Designing a minibinder for a TetR family transcriptional regulator

The target is a TetR family transcriptional regulator from Actinomycetes.

Target sequence: MYAAYGNKEQLFRKALDRYGEGPAGYLPEAVRKPTARAVAEHLLRGAVLATTLPGRPAGCLSVQGALATGQSGEAAHKLLVEWRKQGEQRVRERFQAALDEGDLPPGTDPAALARYLFTVAYGVAVQAASGVPRERLQETVEIALRAWPA

Starting binder sequence: MSRKEEIEEQLDIITDSIIFAFIAYQIVNSRIASVSSDDPEERARLIRARERIDEALDILQDIVDELEEAEREQ

The two are predicted to dock like this:
Amino acid sequence: MYAAYGNKEQLFRKALDRYGEGPAGYLPEAVRKPTARAVAEHLLRGAVLATTLPGRPAGCLSVQGALATGQSGEAAHKLLVEWRKQGEQRVRERFQAALDEGDLPPGTDPAALARYLFTVAYGVAVQAASGVPRERLQETVEIALRAWPA
Amino acid sequence: MSRKEEIEEQLDIITDSIIFAFIAYQIVNSRIASVSSDDPEERARLIRARERIDEALDILQDIVDELEEAEREQ
Repeated sequence: MYAAYGNKEQLFRKALDRYGEGPAGYLPEAVRKPTARAVAEHLLRGAVLATTLPGRPAGCLSVQGALATGQSGEAAHKLLVEWRKQGEQRVRERFQAALDEGDLPPGTDPAALARYLFTVAYGVAVQAASGVPRERLQETVEIALRAWPA
Repeated sequence: MSRKEEIEEQLDIITDSIIFAFIAYQIVNSRIASVSSDDPEERARLIRARERIDEALDILQDIVDELEEAEREQ
């Protein structure tokens, strides 16, 4: 049975889903790109834009929320981590499809590649929240993209 | 800005607010669970704070419901 507490959890999940699918979200558009490289480009460049949008708090609420809720807000922390893992899983699945189609080098590990991209994107979010301007974060992302396989 | 774009922007703002309020709710709730039985005044204050955050979440949910209905009409 879900009490009033469960209703607020549902509201929170719905809010997170809208956050990730709204104008500040970059994941849905990225996974629709026709090549794995285009997915990576859109995801990383999109992360810079989304975390530095004028008129919104800098950074990413899912990253900052998970950091802020460690010991003190375990239920919210768990939901935020779960939500982020779902996003990473979508990218992992997209890269698996690219590997199956021959768009990535044989032997590529889709899980590791997705983790690499999200590690960079999370770092961008942390830096943006600390006041690092968009131009500097664009430079970081372009360095990361030069390391892209193939 | 069109009416649809206006509603979408409002939903984005309210959505951000819900995320922050829920996080605050959970932090206070976790503190209530950890406060020693030898400080009942602190526990009572935290319970009152949680109630106010809960009321704010109810209001935000009502606003989301209204905006979503308006969005469907566009």

All structures and binding effects described here come from computation, not from measurement.

Q: What happens to binding when the binder's threonine 15 goes to glutamine and aspartate 54 to serine?

A: It likely goes down. Thr15, in the binder's first helix, rests against the target's Ala15, Arg18 and Tyr19, while Asp54, in the second, forms a salt bridge with target Lys8. Serine lacks that charge, and glutamine may be too long for the threonine's place. The variant cannot be placed reliably, so both explanations are inferences. The starting design stays.

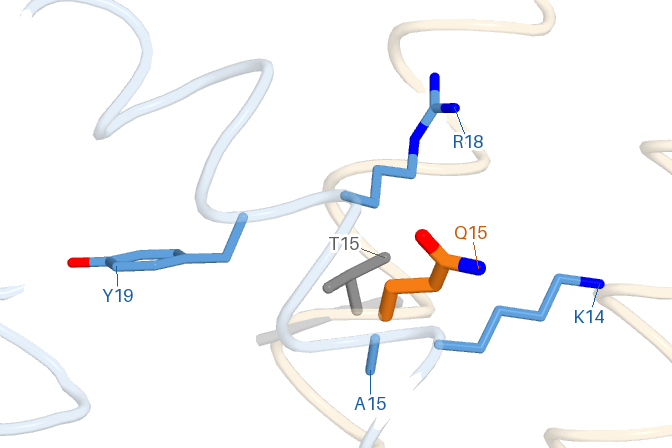
Threonine 15 to glutamine near target Lys14, Ala15, Arg18 and Tyr19, with the old side chain gray, the new one orange and target residues blue. Dashes in these pictures mark polar contacts in a single prediction; the description keeps to bonds found in a majority of the models.

Q: What would you expect from changing isoleucine 19 to methionine, aspartate 58 to leucine and valine 64 to isoleucine?

A: Stronger binding, probably. In the first helix, Met19 gives up the isoleucine's contact with target Ala15 but keeps Phe12, Leu16, Tyr19 and Leu61, a hydrophobic patch that may suit a flexible chain. In the second, Leu58 forfeits a salt bridge to target Lys8, and Ile64 only grazes the target. Binder Asp65 gains a bridge to Lys14, while Asp12 loses one to Arg18. No single mutation can claim the gain, and all three enter the best design so far.

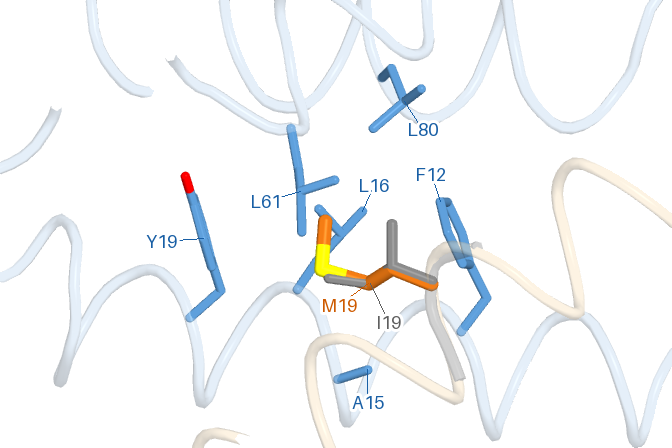
Isoleucine 19 to methionine among target Phe12, Ala15, Leu16, Tyr19, Leu61 and Leu80.

Q: Would you expect threonine 15 to tyrosine and isoleucine 64 to tyrosine to loosen the binder's hold?

A: Yes, the predicted hold loosens greatly. Thr15 lies against target Ala15 and Tyr19, and Ile64 skims Leu11, Lys14 and Arg18. Large rings may not fit here, though no dependable arrangement emerges to show it. Both are discarded.

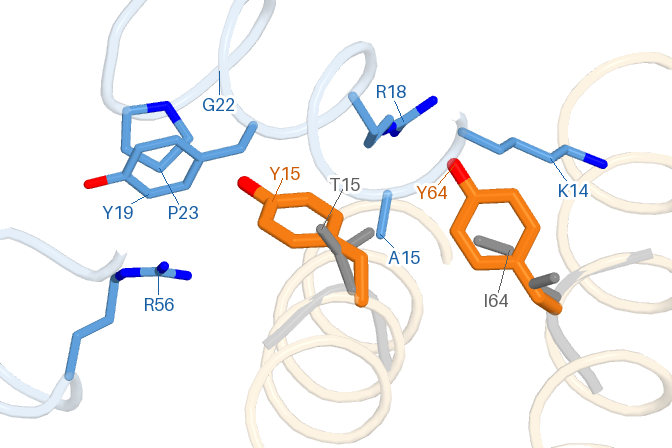
Threonine 15 to tyrosine and isoleucine 64 to tyrosine, with target Lys14, Ala15, Arg18, Tyr19, Gly22, Pro23 and Arg56.

Q: Can you tell me whether glutamate 8 to leucine with glutamine 26 to serine improves or worsens binding?

A: The prediction is that it improves it. Both sit in the first helix. Glu8 has no lasting contact, and Leu8 just reaches target Arg18. Where Gln26 leans on target Tyr5, Ala75 and Ala76, Ser26 hydrogen bonds to the Ala76 backbone, and binder Ile23 now meets target Leu80. A shorter side chain may let the helix settle closer. The pair joins the best design so far.

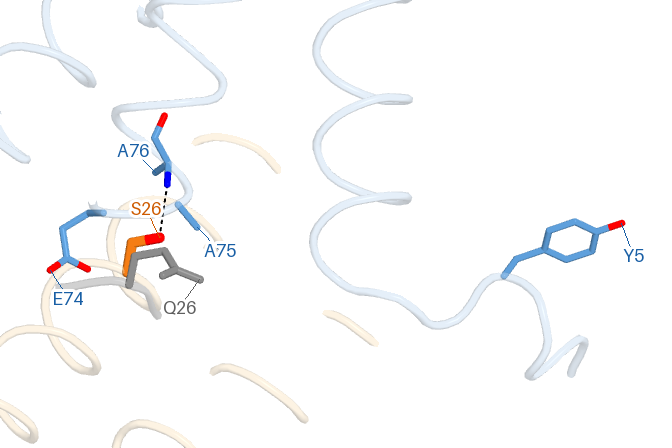
Glutamine 26 to serine beside target Tyr5, Glu74, Ala75 and Ala76.

Q: Does isoleucine 27 to glutamate with glutamate 71 to serine strengthen or weaken the complex?

A: It weakens the modelled complex. Ile27, in the first helix, brushes target Ala68 and Thr69. Glutamate also brushes Ser72 and Gly73 but finds no partner for its charge. Near the end of the second helix, Ser71 loses the glutamate's salt bridge to target Arg18. Either could cost something, and neither is kept.

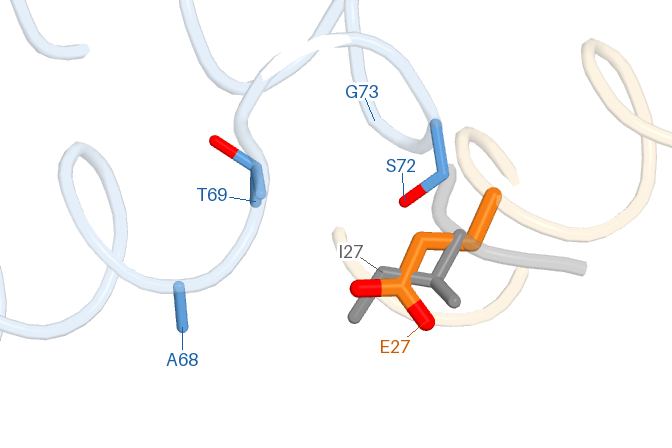
Isoleucine 27 to glutamate near target Ala68, Thr69, Ser72 and Gly73.

Q: Do aspartate 16 to isoleucine, aspartate 65 to glycine and glutamate 68 to valine leave affinity intact?

A: No, predicted affinity drops sharply. In the first helix, Ile16 trades a salt bridge with target Arg56 and contact with Leu61 for Tyr19 and Pro23, and binder Asp12 takes over the bridge. In the second, positions 65 and 68 lose their bridges to target Lys14, and 68 and the unchanged Glu71 lose theirs to Arg18. Stripping these charge pairs probably hurts, and glycine can destabilize a helix. All are dropped.

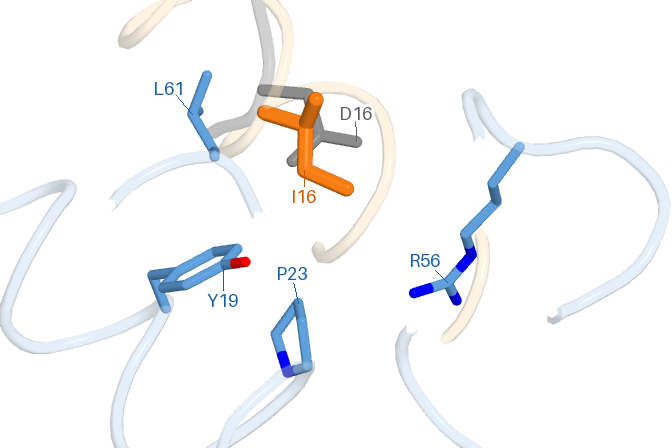
Aspartate 16 to isoleucine with target Tyr19, Pro23, Arg56 and Leu61.

Q: What happens to binding with tyrosine 25 to glutamine and glutamate 68 to asparagine?

A: It likely falls a long way. The ring of Tyr25, in the first helix, lies against target Lys8, and Glu68 pairs with Lys14 and Arg18. Amides offer neither a ring nor a charge, which may explain why the variant finds no convincing position. The best design so far stands.

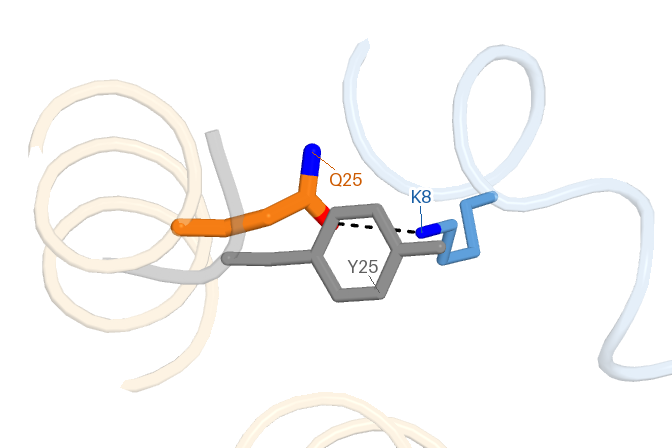
Tyrosine 25 to glutamine beside target Lys8.

Q: What would you expect if leucine 11 went to tyrosine and serine 30 to alanine?

A: Much weaker binding, most likely. Both are first-helix positions. Tyr11 meets target Arg18 as the leucine does, but binder Glu68 loses its bridge to that arginine, perhaps because the ring interferes. Ala30 has no hydroxyl, so the serine's hydrogen bond to target Glu74 disappears. Neither mutation goes forward.

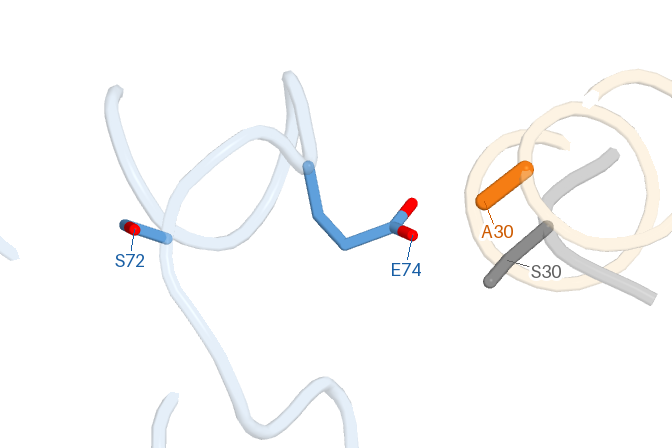
Serine 30 to alanine near target Ser72 and Glu74.

Q: Would serine 26 to asparagine and glutamate 71 to threonine loosen the hold?

A: Yes, it is predicted to loosen considerably. Asn26 hydrogen bonds to target Tyr5 instead of the Ala76 backbone, and binder Ile23 leaves target Leu80. That reverses the contacts gained when serine arrived, suggesting that space here is tight. Thr71 also gives up the salt bridge to target Arg18, so the blame may be shared. Both are set aside.

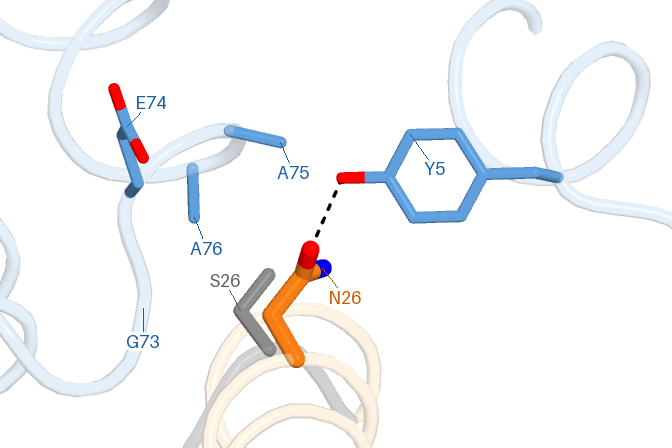
Serine 26 to asparagine with target Tyr5, Gly73, Glu74, Ala75 and Ala76.

Q: Do methionine 19 to isoleucine, leucine 57 to lysine and glutamate 68 to methionine improve or worsen binding?

A: They are expected to worsen it greatly, and the variant's placement is uncertain. Met19, in the hydrophobic patch around target Phe12, merely returns to its starting identity. Leu57, in the second helix, lies against target Lys8 and Leu11, where a lysine could be repelled. Met68 cannot replace the bridges to Lys14 and Arg18. None is retained.

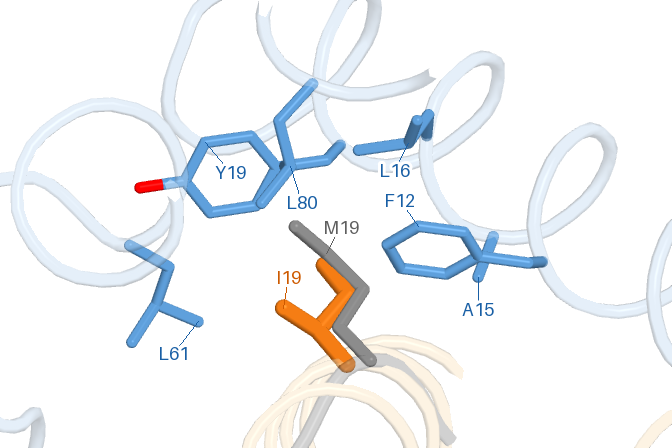
Methionine 19 to isoleucine among target Phe12, Ala15, Leu16, Tyr19, Leu61 and Leu80.

Q: Does leucine 11 to tyrosine with isoleucine 64 to glutamate strengthen or weaken the complex?

A: It weakens the computed complex markedly. Glu64 turns a glancing contact into a salt bridge with target Lys14, but binder Asp65 loses its own, so the bridge simply changes hands. Tyr11 stays against target Arg18, and binder Glu68 again parts from that arginine. The repetition casts suspicion on the tyrosine, though it is never tried alone. The pair is rejected.

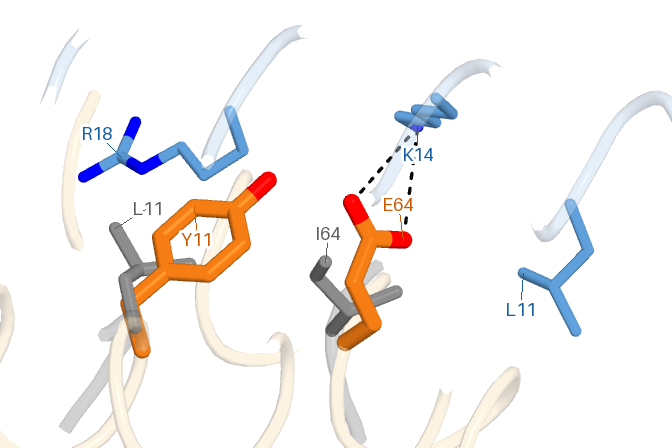
Isoleucine 64 to glutamate and leucine 11 to tyrosine, with target Leu11, Lys14 and Arg18.

Q: Does isoleucine 23 to alanine with glutamate 68 to lysine leave affinity intact?

A: No, expected affinity falls steeply. Ile23, in the first helix, reaches target Gly65 and Leu80, and alanine probably leaves a gap. Lys68 puts a positive charge where the glutamate pairs with target Lys14 and Arg18. The variant yields no trustworthy structure to confirm either idea, and is dropped.

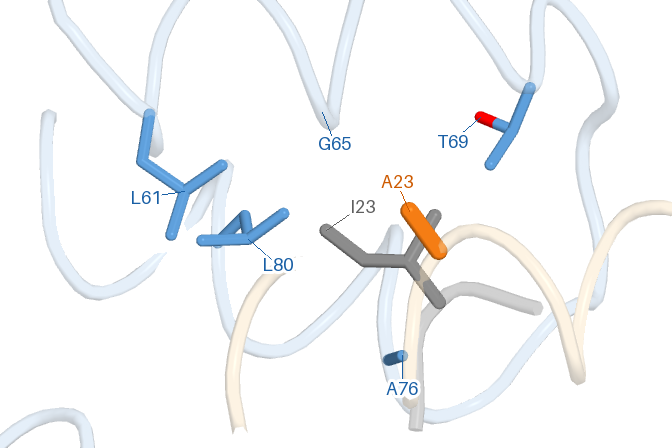
Isoleucine 23 to alanine near target Leu61, Gly65, Thr69, Ala76 and Leu80.

Q: What happens to binding with aspartate 16 to methionine and asparagine 29 to isoleucine?

A: It likely goes up. Met16 surrenders the aspartate's salt bridge but keeps target Leu61 and spreads across Tyr19, Pro23 and Arg56, while binder Glu9 and Asp12 now pair with that arginine. Farther along the first helix, Asn29 has no stable contact, whereas Ile29 rests on target Tyr5. Burying more nonpolar surface while keeping Arg56 paired plausibly explains the gain. Both enter the best design so far.

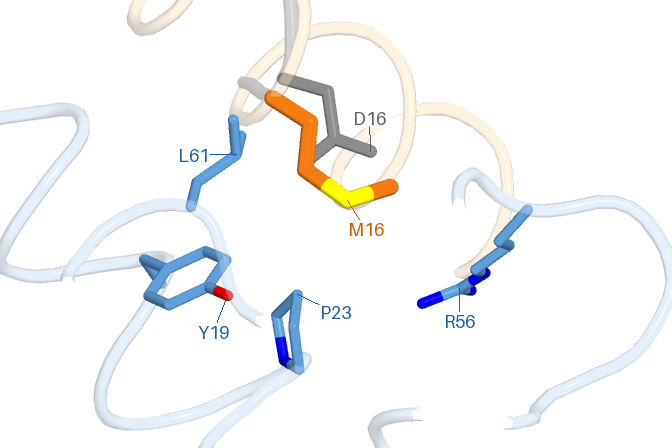
Aspartate 16 to methionine with target Tyr19, Pro23, Arg56 and Leu61.

Q: What would you expect from isoleucine 18 to valine and glutamate 71 to tryptophan?

A: Far weaker binding, probably. Val18, in the first helix, keeps the isoleucine's contacts with target Leu11 and Ala15. Trp71 abandons the bridge to Arg18 and finds nothing lasting instead. Binder Asp65 also loses its bridge to Lys14, and Ser26 its hydrogen bond to the Ala75 backbone. These polar losses look the likelier cause, and neither mutation stays.

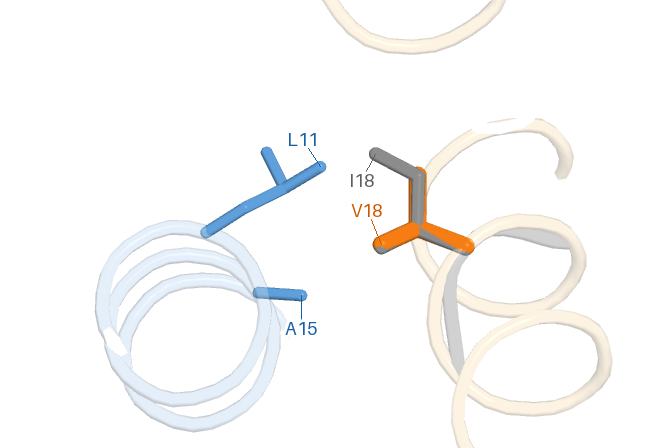
Isoleucine 18 to valine beside target Leu11 and Ala15.

Q: Would you expect tyrosine 25 to leucine and aspartate 54 to serine to loosen the hold?

A: Yes, the modelled hold loosens a great deal. Tyr25 covers target Tyr5 and Lys8, and Asp54 pairs with the same lysine. Removing both ring and charge may leave Lys8 poorly held, although the variant's position is too uncertain to tell. It is discarded.

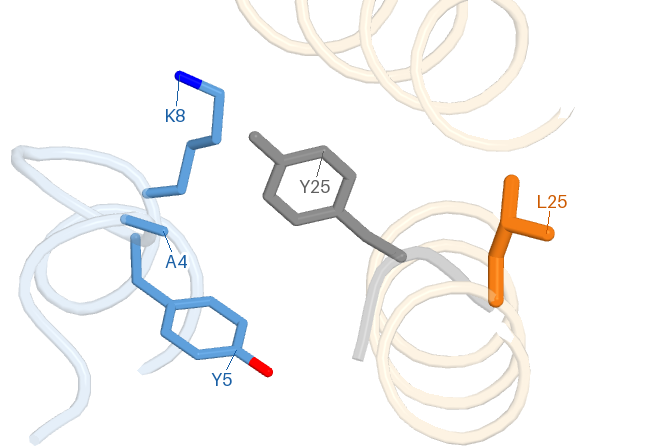
Tyrosine 25 to leucine, laid onto the earlier design's pose, with target Ala4, Tyr5 and Lys8.

Q: Can you tell me whether leucine 57 to arginine with glutamate 68 to aspartate improves or worsens binding?

A: It is predicted to worsen it severely, with no clear bound arrangement. Arg57 brings a positive charge to the leucine's spot against target Lys8 and Leu11. Asp68 keeps the negative charge but may be too short to reach both Lys14 and Arg18. Neither is carried forward.

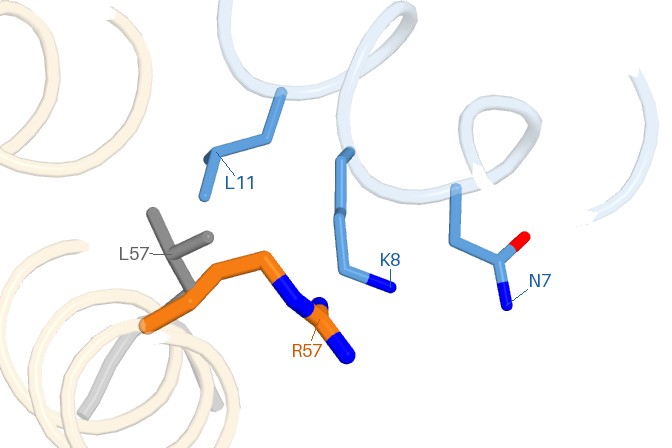
Leucine 57 to arginine near target Asn7, Lys8 and Leu11.

Q: Does aspartate 12 to arginine with serine 30 to phenylalanine strengthen or weaken the complex?

A: It weakens the predicted complex greatly. Asp12, in the first helix, touches target Pro23 and pairs with Arg56, which would probably repel an arginine. Ser30 nestles against Ser72 and hydrogen bonds to Glu74 and the Gly73 backbone, something a phenylalanine ring cannot do. The variant has no reliable placement and is dropped.

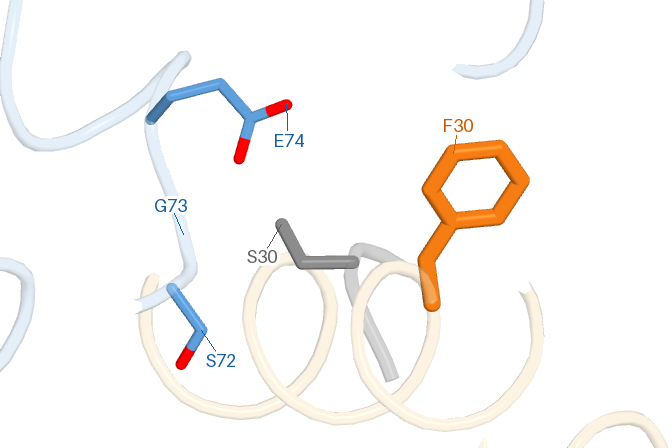
Serine 30 to phenylalanine, laid onto the earlier design's pose, with target Ser72, Gly73 and Glu74.

Q: Do serine 30 to aspartate, glutamine 61 to glutamate and isoleucine 64 to methionine leave affinity intact?

A: No, computed affinity drops heavily. Asp30 would replace a hydrogen bond to target Glu74 with a meeting of like charges. In the second helix, Gln61 lies against target Leu11, and Ile64 only grazes Leu11 and Arg18. The aspartate is the natural suspect, but the new contacts cannot be read with confidence. None is kept.

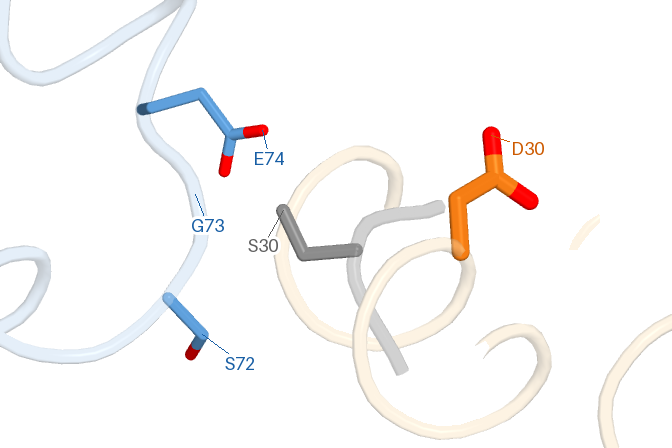
Serine 30 to aspartate, laid onto the earlier design's pose, with target Ser72, Gly73 and Glu74.

Q: What happens to binding with isoleucine 53 to leucine, leucine 58 to aspartate and glutamine 61 to glutamate?

A: It likely stays put. All three sit in the second helix. Position 53 stays clear of the target, Asp58 regains its bridge to Lys8, and Glu61 keeps the contact with target Leu11. Binder Ser26 and Ser30 lose backbone hydrogen bonds to Ala75 and Gly73, perhaps offsetting that bridge. Glu61 seems tolerable, which points to the other mutations in the previous design. The best design so far is unchanged.

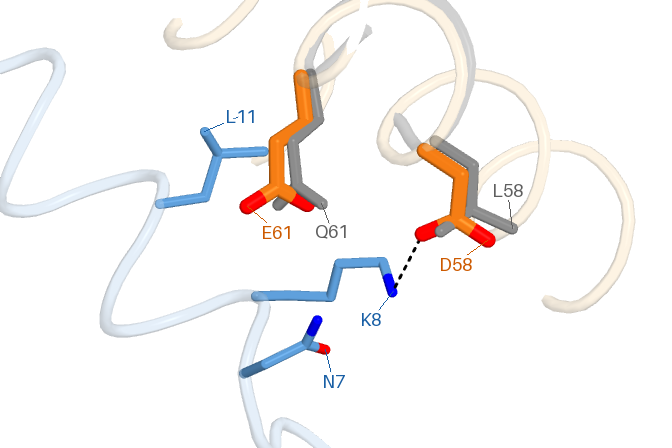
Glutamine 61 to glutamate and leucine 58 to aspartate, with target Asn7, Lys8 and Leu11.

The best design overall carries Leu8, Met16, Met19, Ser26, Ile29, Leu58 and Ile64, and is predicted to bind far better than the starting one.

Final binder sequence: MSRKEEILEQLDIITMSIMFAFIAYSIVISRIASVSSDDPEERARLIRARERIDEALLILQDIIDELEEAEREQ

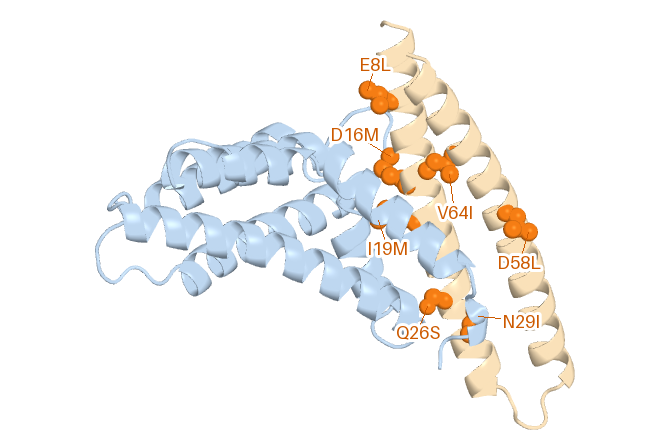
The whole final complex, with the target pale blue, the binder pale orange and side chains that differ from the start as orange spheres.

What does this target want? The predictions favor a hydrophobic face on the binder's first helix. Met16 and Met19 cover the patch around target Tyr19 and Leu61, flanked by Ile18, Phe20, Phe22 and Ile23, while Tyr25 and Ile29 meet target Tyr5. Small hydroxyl-bearing side chains are favored in close quarters: Thr15 against target Ala15, and Ser26 and Ser30 along the stretch from Ser72 to Ala76.

Around that face, the predictions favor acids opposite the target's positive charges: Glu9 and Asp12 for Arg56, Asp54 for Lys8, and Asp65, Glu68 and Glu71 for Lys14 and Arg18. They disfavor positive charge at binder positions 12, 57 and 68, added bulk at 11, 15, 26 and 30, and losing the glutamate at 68 or 71. Because every mutation comes with others, these preferences remain inferences from combinations.